A lone phenylalanine stands out among the arginines, asparagines, leucines and loop residues of the site considered here, on a conserved secreted protein from Cyanophyceae. The binder is an 88-residue helical minibinder. All structures and binding effects described here are computed, and none has been measured.

Target sequence: MNFRSLSAAAALGGASLLSLTAPVQAQAPVPAAQVRALNLARNTAVRENGGLTMYRPQPCMFNTGDGGGECMISNTAQGFTFKFLGGKPGWPENGSNPTTETEIQIAPDGRSVNQIIYNGSPR

Starting binder: QSILDYVYENLDEFDASQIAYKGVEDFGKIKDKEKLAKYGEKFVDEILKKMDKNEKFIVKEFLKEIKKYIDEEEYEKLKKKVEKELKK

Here is the predicted structure of the unmutated complex.
């Protein structure tokens, strides 16, 4: 038997790996609790930093499809920790520098703030 | 087409705080009073529909900002709508 058709091995090795690992399965959805946590952390920072007209968080805090992307620095049994910059409205697209840094841990169910670890000038 | 026109036409792509931020950033660029009223009401409705409990302050902040661009009659209409929904 042959192989090329024995590409069965190749099929096992190559096709399986290419076909099956492409997948759709590697794109697991972001858990609902993480999306809630992202929204709560973002909105907490907005409230703490003077509201929508005074403060805009870093764009990754709006990336719900990625669960906060690079802004989410930890996901453990204690919850979700987000760390992100912020600035005046128009930042960062207008080229201004960030004026704040915020680090917040949200409870594992995404429904309460465990701790505002830091909220002040960029470290 | 302006960024707010895109948001207005594609509201299902945005969550409550995204709609609020886009509105706050760009409402002052609209000169057309009828468009200000139409977009203001639609954005308020969508924010109210999409917000969770922890986002209730978002719609209040949005109203505060757009107050300077919409006429007093439209503002009072939206304020009453928001107050009614926040009491539920």
């Amino acid at each position: 038997m042959n192989f090329r058709s024995l590409s069965a091995a190749a099929a096992l090795g190559g096709a399986s790996l290419l076909s099956l690992t492409a997948p759709v399965q590697a794109q697991a959805p972001v858990p609902a609790a993480q999306v809630r946590a992202l929204n709560l952390a973002r909105n907490t920072a907005v409230r703490e930093n003077g509201g929508l007209t005074m403060y805009r968080p870093q764009p990754c805090m709006f990336n719900t499809g990625d669960g906060g992307g690079e802004c989410m620095i930890s996901n453990t049994a204690q919850g979700f920790t987000f760390k992100f910059l912020g600035g005046k409205p128009g930042w960062p697209e207008n080229g201004s520098n960030p004026t704040t840094e915020t680090e917040i841990q949200i409870a594992p169910d995404g429904r309460s703030v465990n701790q505002i670890i830091y909220n002040g000038s960029p470290r | 087409q302006s960024i707010l026109d895109y948001v207005y036409e594609n509201l299902d792509e945005f969550d409550a705080s995204q709609i609020a931020y886009k509105g706050v950033e760009d409402f002052g660029k609209i000169k057309d009073k009828e468009k200000l009223a139409k977009y203001g009401e639609k954005f308020v409705d969508e924010i109210l529909k999409k917000m969770d409990k922890n986002e209730k302050f978002i719609v209040k902040e949005f109203l505060k900002e757009i107050k300077k661009y919409i006429d007093e009659e439209e503002y009072e209409k939206l304020k009453k709508k928001v107050e009614k929904e926040l009491k539920k």

Each candidate is made from the current lead, the best design up to that point, and compared with it.

## Candidate 1: Glu25Trp

Glu25Trp replaces a glutamate on binder helix 2 that forms a salt bridge with target Arg56. Predicted binding is about unchanged, and the starting design remains the current lead. The tryptophan rests against target Arg56 and Pro89, while binder Glu61 gains a hydrogen bond to the backbone of target Leu52 and binder Glu65 leaves target Thr53. The gains may roughly offset the losses.

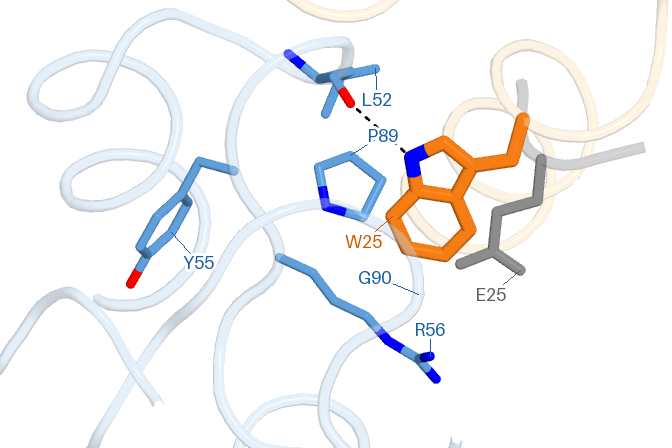
Glu25Trp, with the old side chain in gray, the new one in orange, and target Leu52, Tyr55, Arg56, Pro89 and Gly90 in blue. Each close-up shows one of several predicted models, with close polar atoms joined by dashes; the text goes by what most predictions agree on, which may be fewer bonds.

## Candidate 2: Glu55Lys

Binder Glu55, in a loop, makes a salt bridge with target Arg42 and a hydrogen bond with target Asn43. Glu55Lys reverses its charge. The candidate comes out far behind in the prediction and is dropped. It cannot be placed reliably on the target, plausibly because attraction to Arg42 has become repulsion.

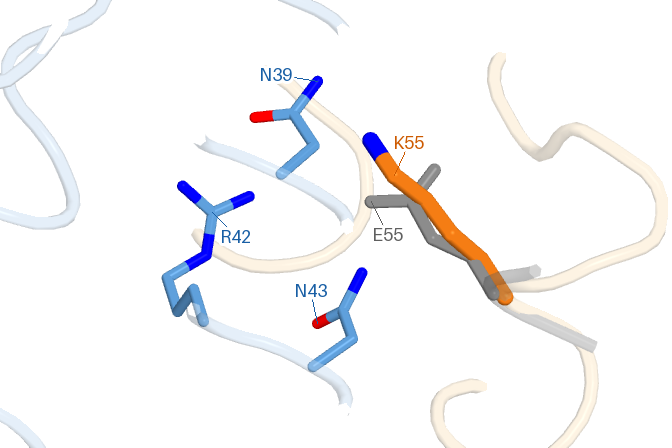
Glu55Lys laid onto the earlier design's pose, beside target Asn39, Arg42 and Asn43.

## Candidate 3: Tyr21Asn

Tyr21Asn removes a ring on binder helix 2 that lies against target Val46, Leu52, Arg56, Pro57 and Phe62. The substitution is predicted to weaken binding and is not kept. No dependable bound arrangement emerges. A short, polar asparagine probably cannot cover this broad, mostly nonpolar patch.

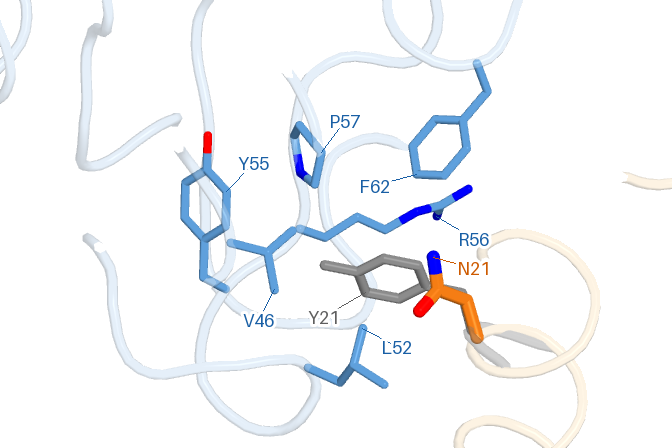
Tyr21Asn overlaid on the earlier pose, with target Val46, Leu52, Tyr55, Arg56, Pro57 and Phe62.

## Candidate 4: Glu25Gln

Glu25Gln keeps the size of the binder side chain paired with target Arg56 but removes its charge. The candidate is about level by the score, so the current lead stands. The glutamine only grazes Arg56, the binder shifts, and its Ser17 gains a hydrogen bond to target Asn43. Together with the tryptophan result, this suggests that the starting design can spare the salt bridge.

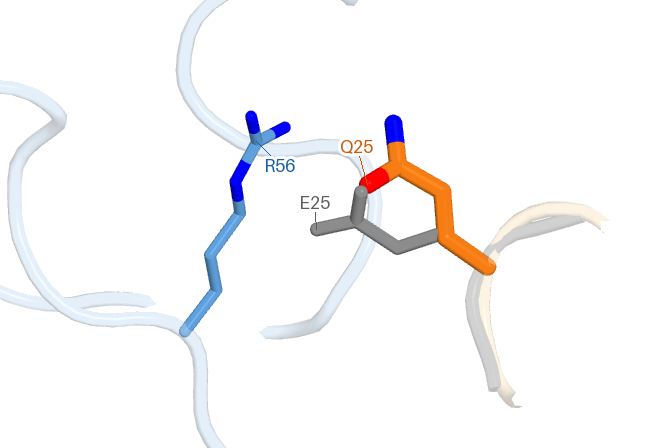
Glu25Gln and target Arg56, with the old binder laid onto the new pose.

## Candidate 5: Tyr21Met

Tyr21Met puts a flexible, nonpolar chain in place of the binder ring that spans target Val46, Leu52, Arg56, Pro57 and Phe62. This candidate is predicted to bind worse and is set aside. Its placement is uncertain, but the result suggests that hydrophobicity alone does not replace a flat, rigid ring.

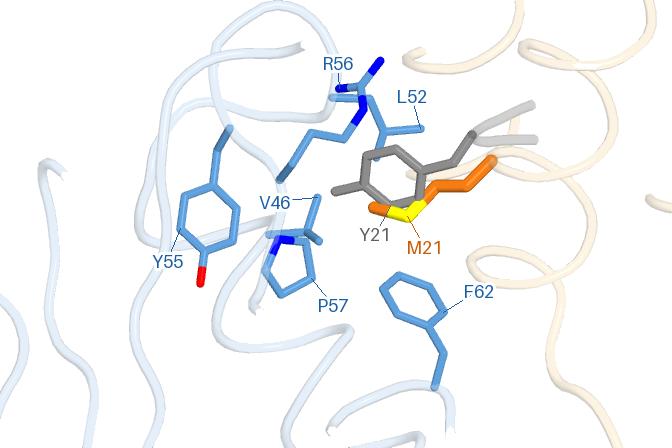
Tyr21Met among target Val46, Leu52, Tyr55, Arg56, Pro57 and Phe62.

## Candidate 6: Asp15Ile

Asp15Ile changes a binder loop residue that only brushes target Asn39 and Arg42. It is predicted to be very harmful and is discarded. The model finds no convincing complex, and such faint original contacts do not explain the size of the loss. One possibility is that isoleucine, which branches next to the backbone, fits this loop poorly.

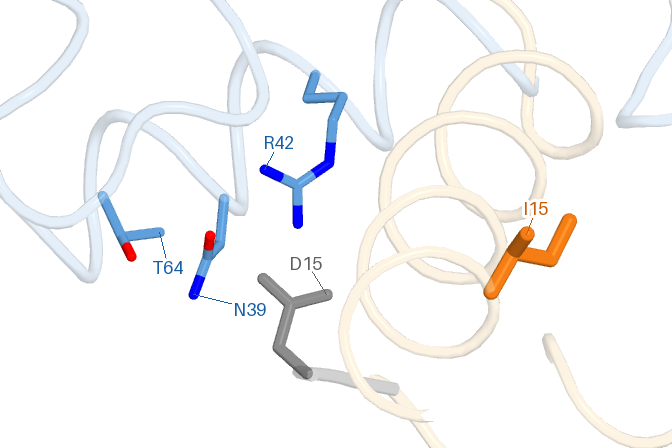
Asp15Ile placed on the earlier pose, near target Asn39, Arg42 and Thr64.

## Candidate 7: Phe57Leu

On binder helix 4, Phe57 lies against Asn43 and Arg47 of a target helix. Phe57Leu makes it smaller and aliphatic. The result is far inferior by the score, with no well-defined binding position, and phenylalanine stays. An aromatic face can stack against amide and guanidinium groups, which leucine is unlikely to match.

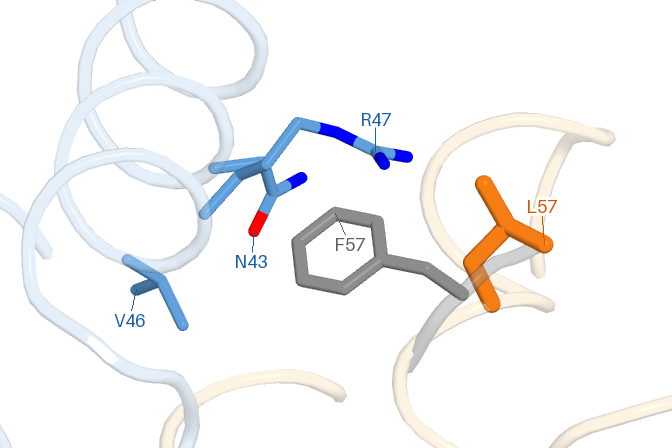
Phe57Leu superimposed on the earlier pose, with target Asn43, Val46 and Arg47.

## Candidate 8: Tyr21Gln

Tyr21Gln sets a longer amide than asparagine where the binder tyrosine meets the target patch around Leu52, Pro57 and Phe62. It comes out behind in the prediction, lacks a trustworthy placement and is not adopted. Polar and nonpolar replacements have both fallen short, which points to the tyrosine's size and shape as the likely requirement.

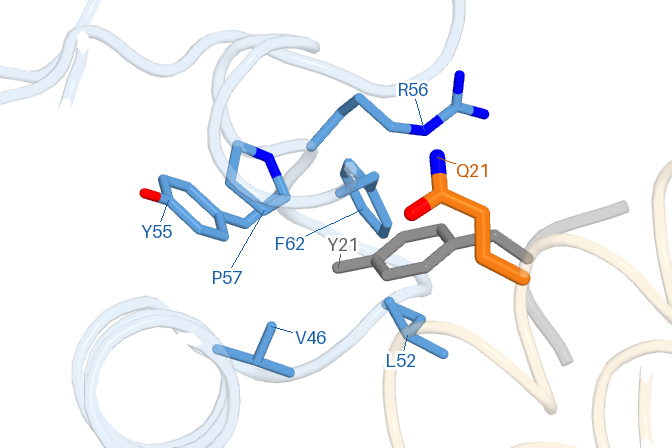
Tyr21Gln with target Val46, Leu52, Tyr55, Arg56, Pro57 and Phe62.

## Candidate 9: Phe62Ile

Phe62Ile alters the binder's own Phe62, on helix 4, which has only marginal contact with target Leu52. The substitution is predicted to strengthen binding greatly, and this candidate becomes the current lead.

The isoleucine touches Leu52 just as lightly, but the binder repositions. Its Glu13 gains a salt bridge with target Arg36, and its Phe14 meets target Ala32 and Val35. Binder Val24 and Glu61 lose their packing with target Leu52, and binder Glu25 loses its bridge to target Arg56. The benefit therefore seems indirect, perhaps because a smaller side chain lets the binder's helices settle differently.

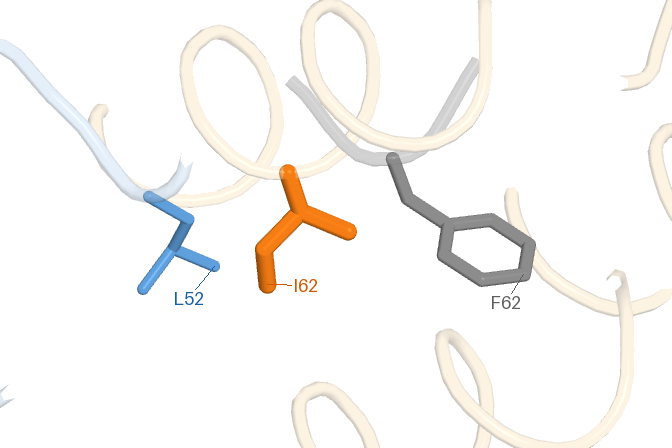
The binder's Phe62Ile substitution beside target Leu52.

## Candidate 10: Glu13Pro, Ser17His and Glu55Arg

Glu13Pro removes the salt bridge from binder helix 1 to target Arg36. Ser17His enlarges a helix 2 residue that touches target Asn39 and hydrogen-bonds to Arg42 and Asn43, and Glu55Arg replaces another partner of Asn43. The combination is predicted to bind much worse, yields no reliable complex and is rejected. Proline may disturb the helix, histidine may crowd the interface, and arginine may repel target Arg42, but these effects cannot be separated.

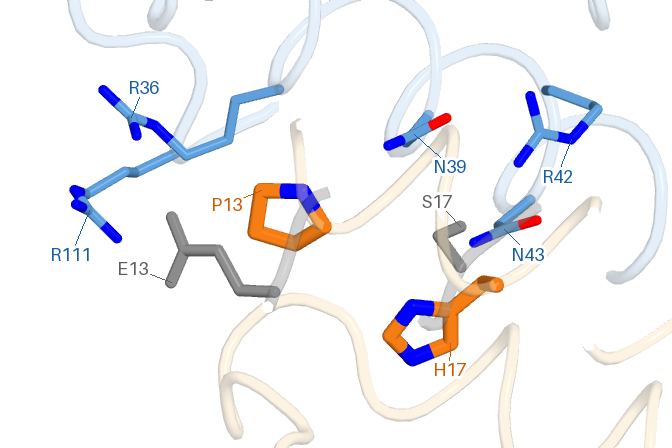
Ser17His and Glu13Pro laid onto the earlier pose, with target Arg36, Asn39, Arg42, Asn43 and Arg111.

## Candidate 11: Asp15Leu, Gly23Ile and Glu72Lys

Asp15Leu lies in a binder loop, Gly23Ile on helix 2 and Glu72Lys on helix 5. None of the old residues touches the target consistently in the current lead. The candidate comes out ahead in the prediction, and all three substitutions are carried forward.

Leu15 now sits against target Phe62 and Thr64, while Ile23 and Lys72 make no stable target contact. The binder shifts, bringing its Tyr21 against target Arg56 and Pro57 and into a hydrogen bond with the backbone of target Tyr55. The contacts recently gained by binder Glu13 and Phe14 disappear. Leucine's nonpolar packing is a plausible contributor, although no variant isolates it. It branches farther from the backbone than the isoleucine tried here earlier, but the rest of the binder also differs.

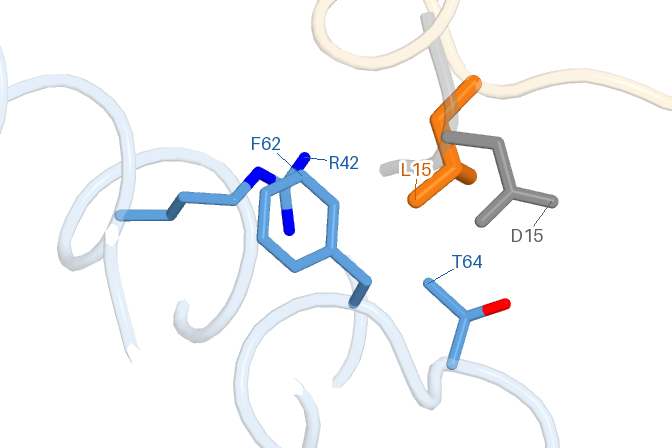
Asp15Leu with target Arg42, Phe62 and Thr64, the old binder laid onto the new pose.

## Candidate 12: Glu65Arg

Glu65Arg puts a long, positive side chain on binder helix 4, where glutamate just reaches target Thr53. It is predicted to weaken binding sharply and is not retained. The arginine lies against target Leu52 and Thr53, and the binder moves so that its Phe14 regains target Val35. However, binder Leu15 leaves target Phe62 and Thr64, and binder Tyr21 loses its hydrogen bond to the target backbone. The local gain apparently costs more valuable contacts elsewhere.

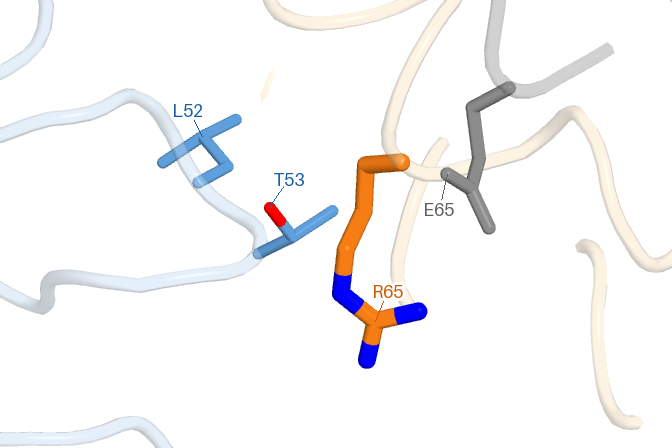
Glu65Arg next to target Leu52 and Thr53.

## Candidate 13: Val24Ile, Glu55His and Phe57Gln

Val24Ile enlarges a binder helix 2 residue that touches target Leu52 and Thr53. Glu55His replaces a hydrogen-bond partner of target Asn43, and Phe57Gln removes the ring lying on target Asn43 and Arg47. By the score this candidate is far inferior, and the current lead is kept. No bound position is assigned with confidence. Single substitutions at binder positions 55 and 57 are already costly in the prediction, so Val24Ile need not be responsible.

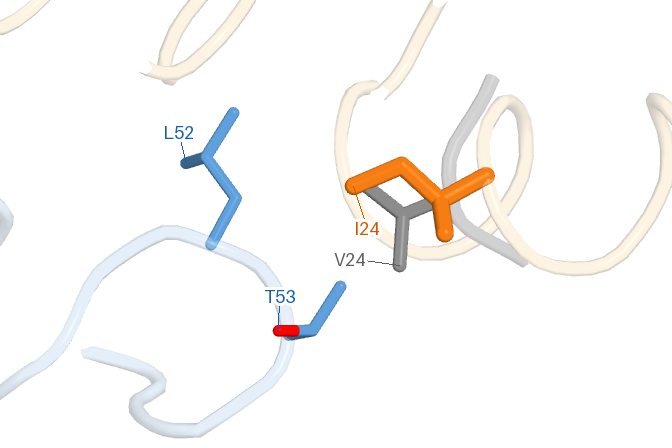
Val24Ile beside target Leu52 and Thr53.

## Candidate 14: Ile58Arg

Binder Ile58, on helix 4, makes a nonpolar contact with target Leu52, and Ile58Arg introduces length and charge there. The change is predicted to be highly harmful and is dropped. The geometry of the complex is unresolved. Arginine is probably hard to bury against a leucine, and nearby target Arg42 may add repulsion.

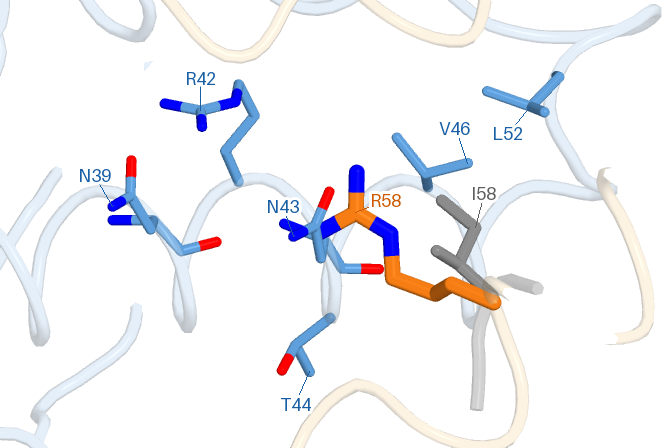
Ile58Arg overlaid on the earlier pose, with target Asn39, Arg42, Asn43, Thr44, Val46 and Leu52.

## Candidate 15: Asp12Glu

Asp12Glu adds one methylene to a binder helix 1 residue that has no consistent contact with the target. The candidate is predicted to bind better and takes over as the current lead. Glutamate makes no stable target contact either, so the contacts do not explain the gain. Its greater preference for helices may help steady the binder.

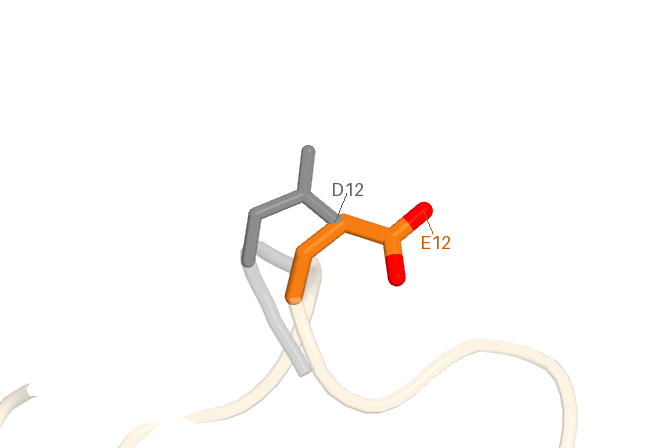
Asp12Glu, with no target residue close enough to be drawn.

## Candidate 16: Ser17Trp, Gln18Phe and Glu55Asn

Ser17Trp and Gln18Phe put aromatic rings on binder helix 2, where the serine hydrogen-bonds to target Arg42 and the glutamine rests on target Phe62. Glu55Asn shortens and neutralizes the residue that pairs with target Arg42 and hydrogen-bonds to Asn43. Together they come out far behind in the prediction and are discarded. With no credible complex to inspect, crowding by tryptophan and loss of the salt bridge are possible causes, neither tested separately here.

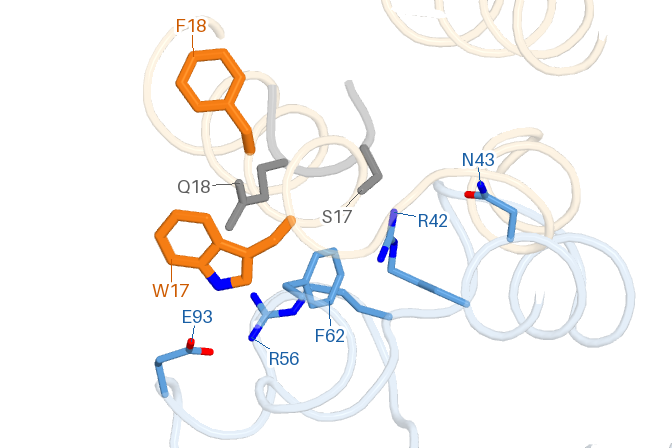
Ser17Trp and Gln18Phe laid onto the earlier pose, with target Arg42, Asn43, Arg56, Phe62 and Glu93.

## Candidate 17: Leu15Ala, Glu25Asp and Glu61Lys

Leu15Ala trims the binder side chain covering target Phe62 and Thr64. Glu25Asp shortens one that now pairs with target Arg56, touches Pro89 and hydrogen-bonds to the Gly90 backbone. Glu61Lys reverses the charge of a helix 4 residue that lies on target Gly51 and Leu52 and hydrogen-bonds to the latter's backbone. The candidate is predicted to bind far worse and is not kept. Its position on the target is unclear, and lost packing, shorter reach and a missing hydrogen-bond acceptor could each contribute.

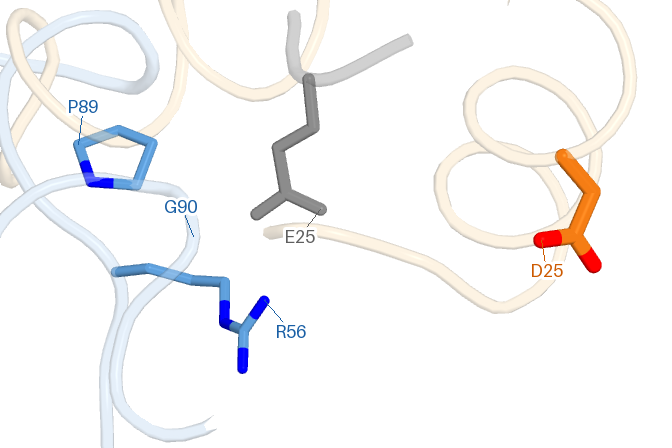
Glu25Asp placed on the earlier pose, with target Arg56, Pro89 and Gly90.

## The final design and what the target favors

Candidate 15 is the overall best, carrying Asp12Glu, Asp15Leu, Gly23Ile, Phe62Ile and Glu72Lys. It is predicted to bind far better than the starting design, and its interface is modelled with confidence.

Final binder: QSILDYVYENLEEFLASQIAYKIVEDFGKIKDKEKLAKYGEKFVDEILKKMDKNEKFIVKEILKEIKKYIDKEEYEKLKKKVEKELKK

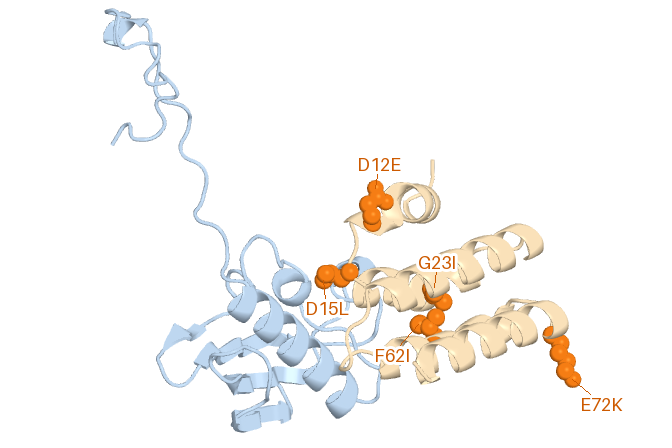
The final complex, with the target in pale blue, the binder in pale orange and side chains that differ from the start as orange spheres.

The predictions favor a binder that covers the target's nonpolar surface around Leu52, Pro57 and Phe62. Binder Tyr21 is central, supplying a broad ring and a hydrogen bond to the target backbone, and it outperforms asparagine, glutamine and methionine. Around it, binder Leu15 and Gln18 meet target Phe62, while the aliphatic Val24, Ile58 and Ile62 gather on target Leu52. At binder position 62, isoleucine is strongly preferred to phenylalanine.

Along the target helix bearing Arg42, Asn43 and Arg47, the predictions favor an aromatic ring at binder position 57 and glutamate at 55. A small hydrogen-bonding residue also appears to suit position 17, although it is changed only in combination. Binder Glu25 and Glu61 reach backbone groups in the target's loops, but position 25 tolerates tryptophan or glutamine in the starting design.

The predictions argue against positive charge at binder positions 55, 58 and 65 on this arginine-rich site, against isoleucine at 15, and against giving up the rings at 21 and 57. They favor judging each substitution by the whole interface, since a new local contact can displace others, and a residue with little or no target contact can still improve predicted binding.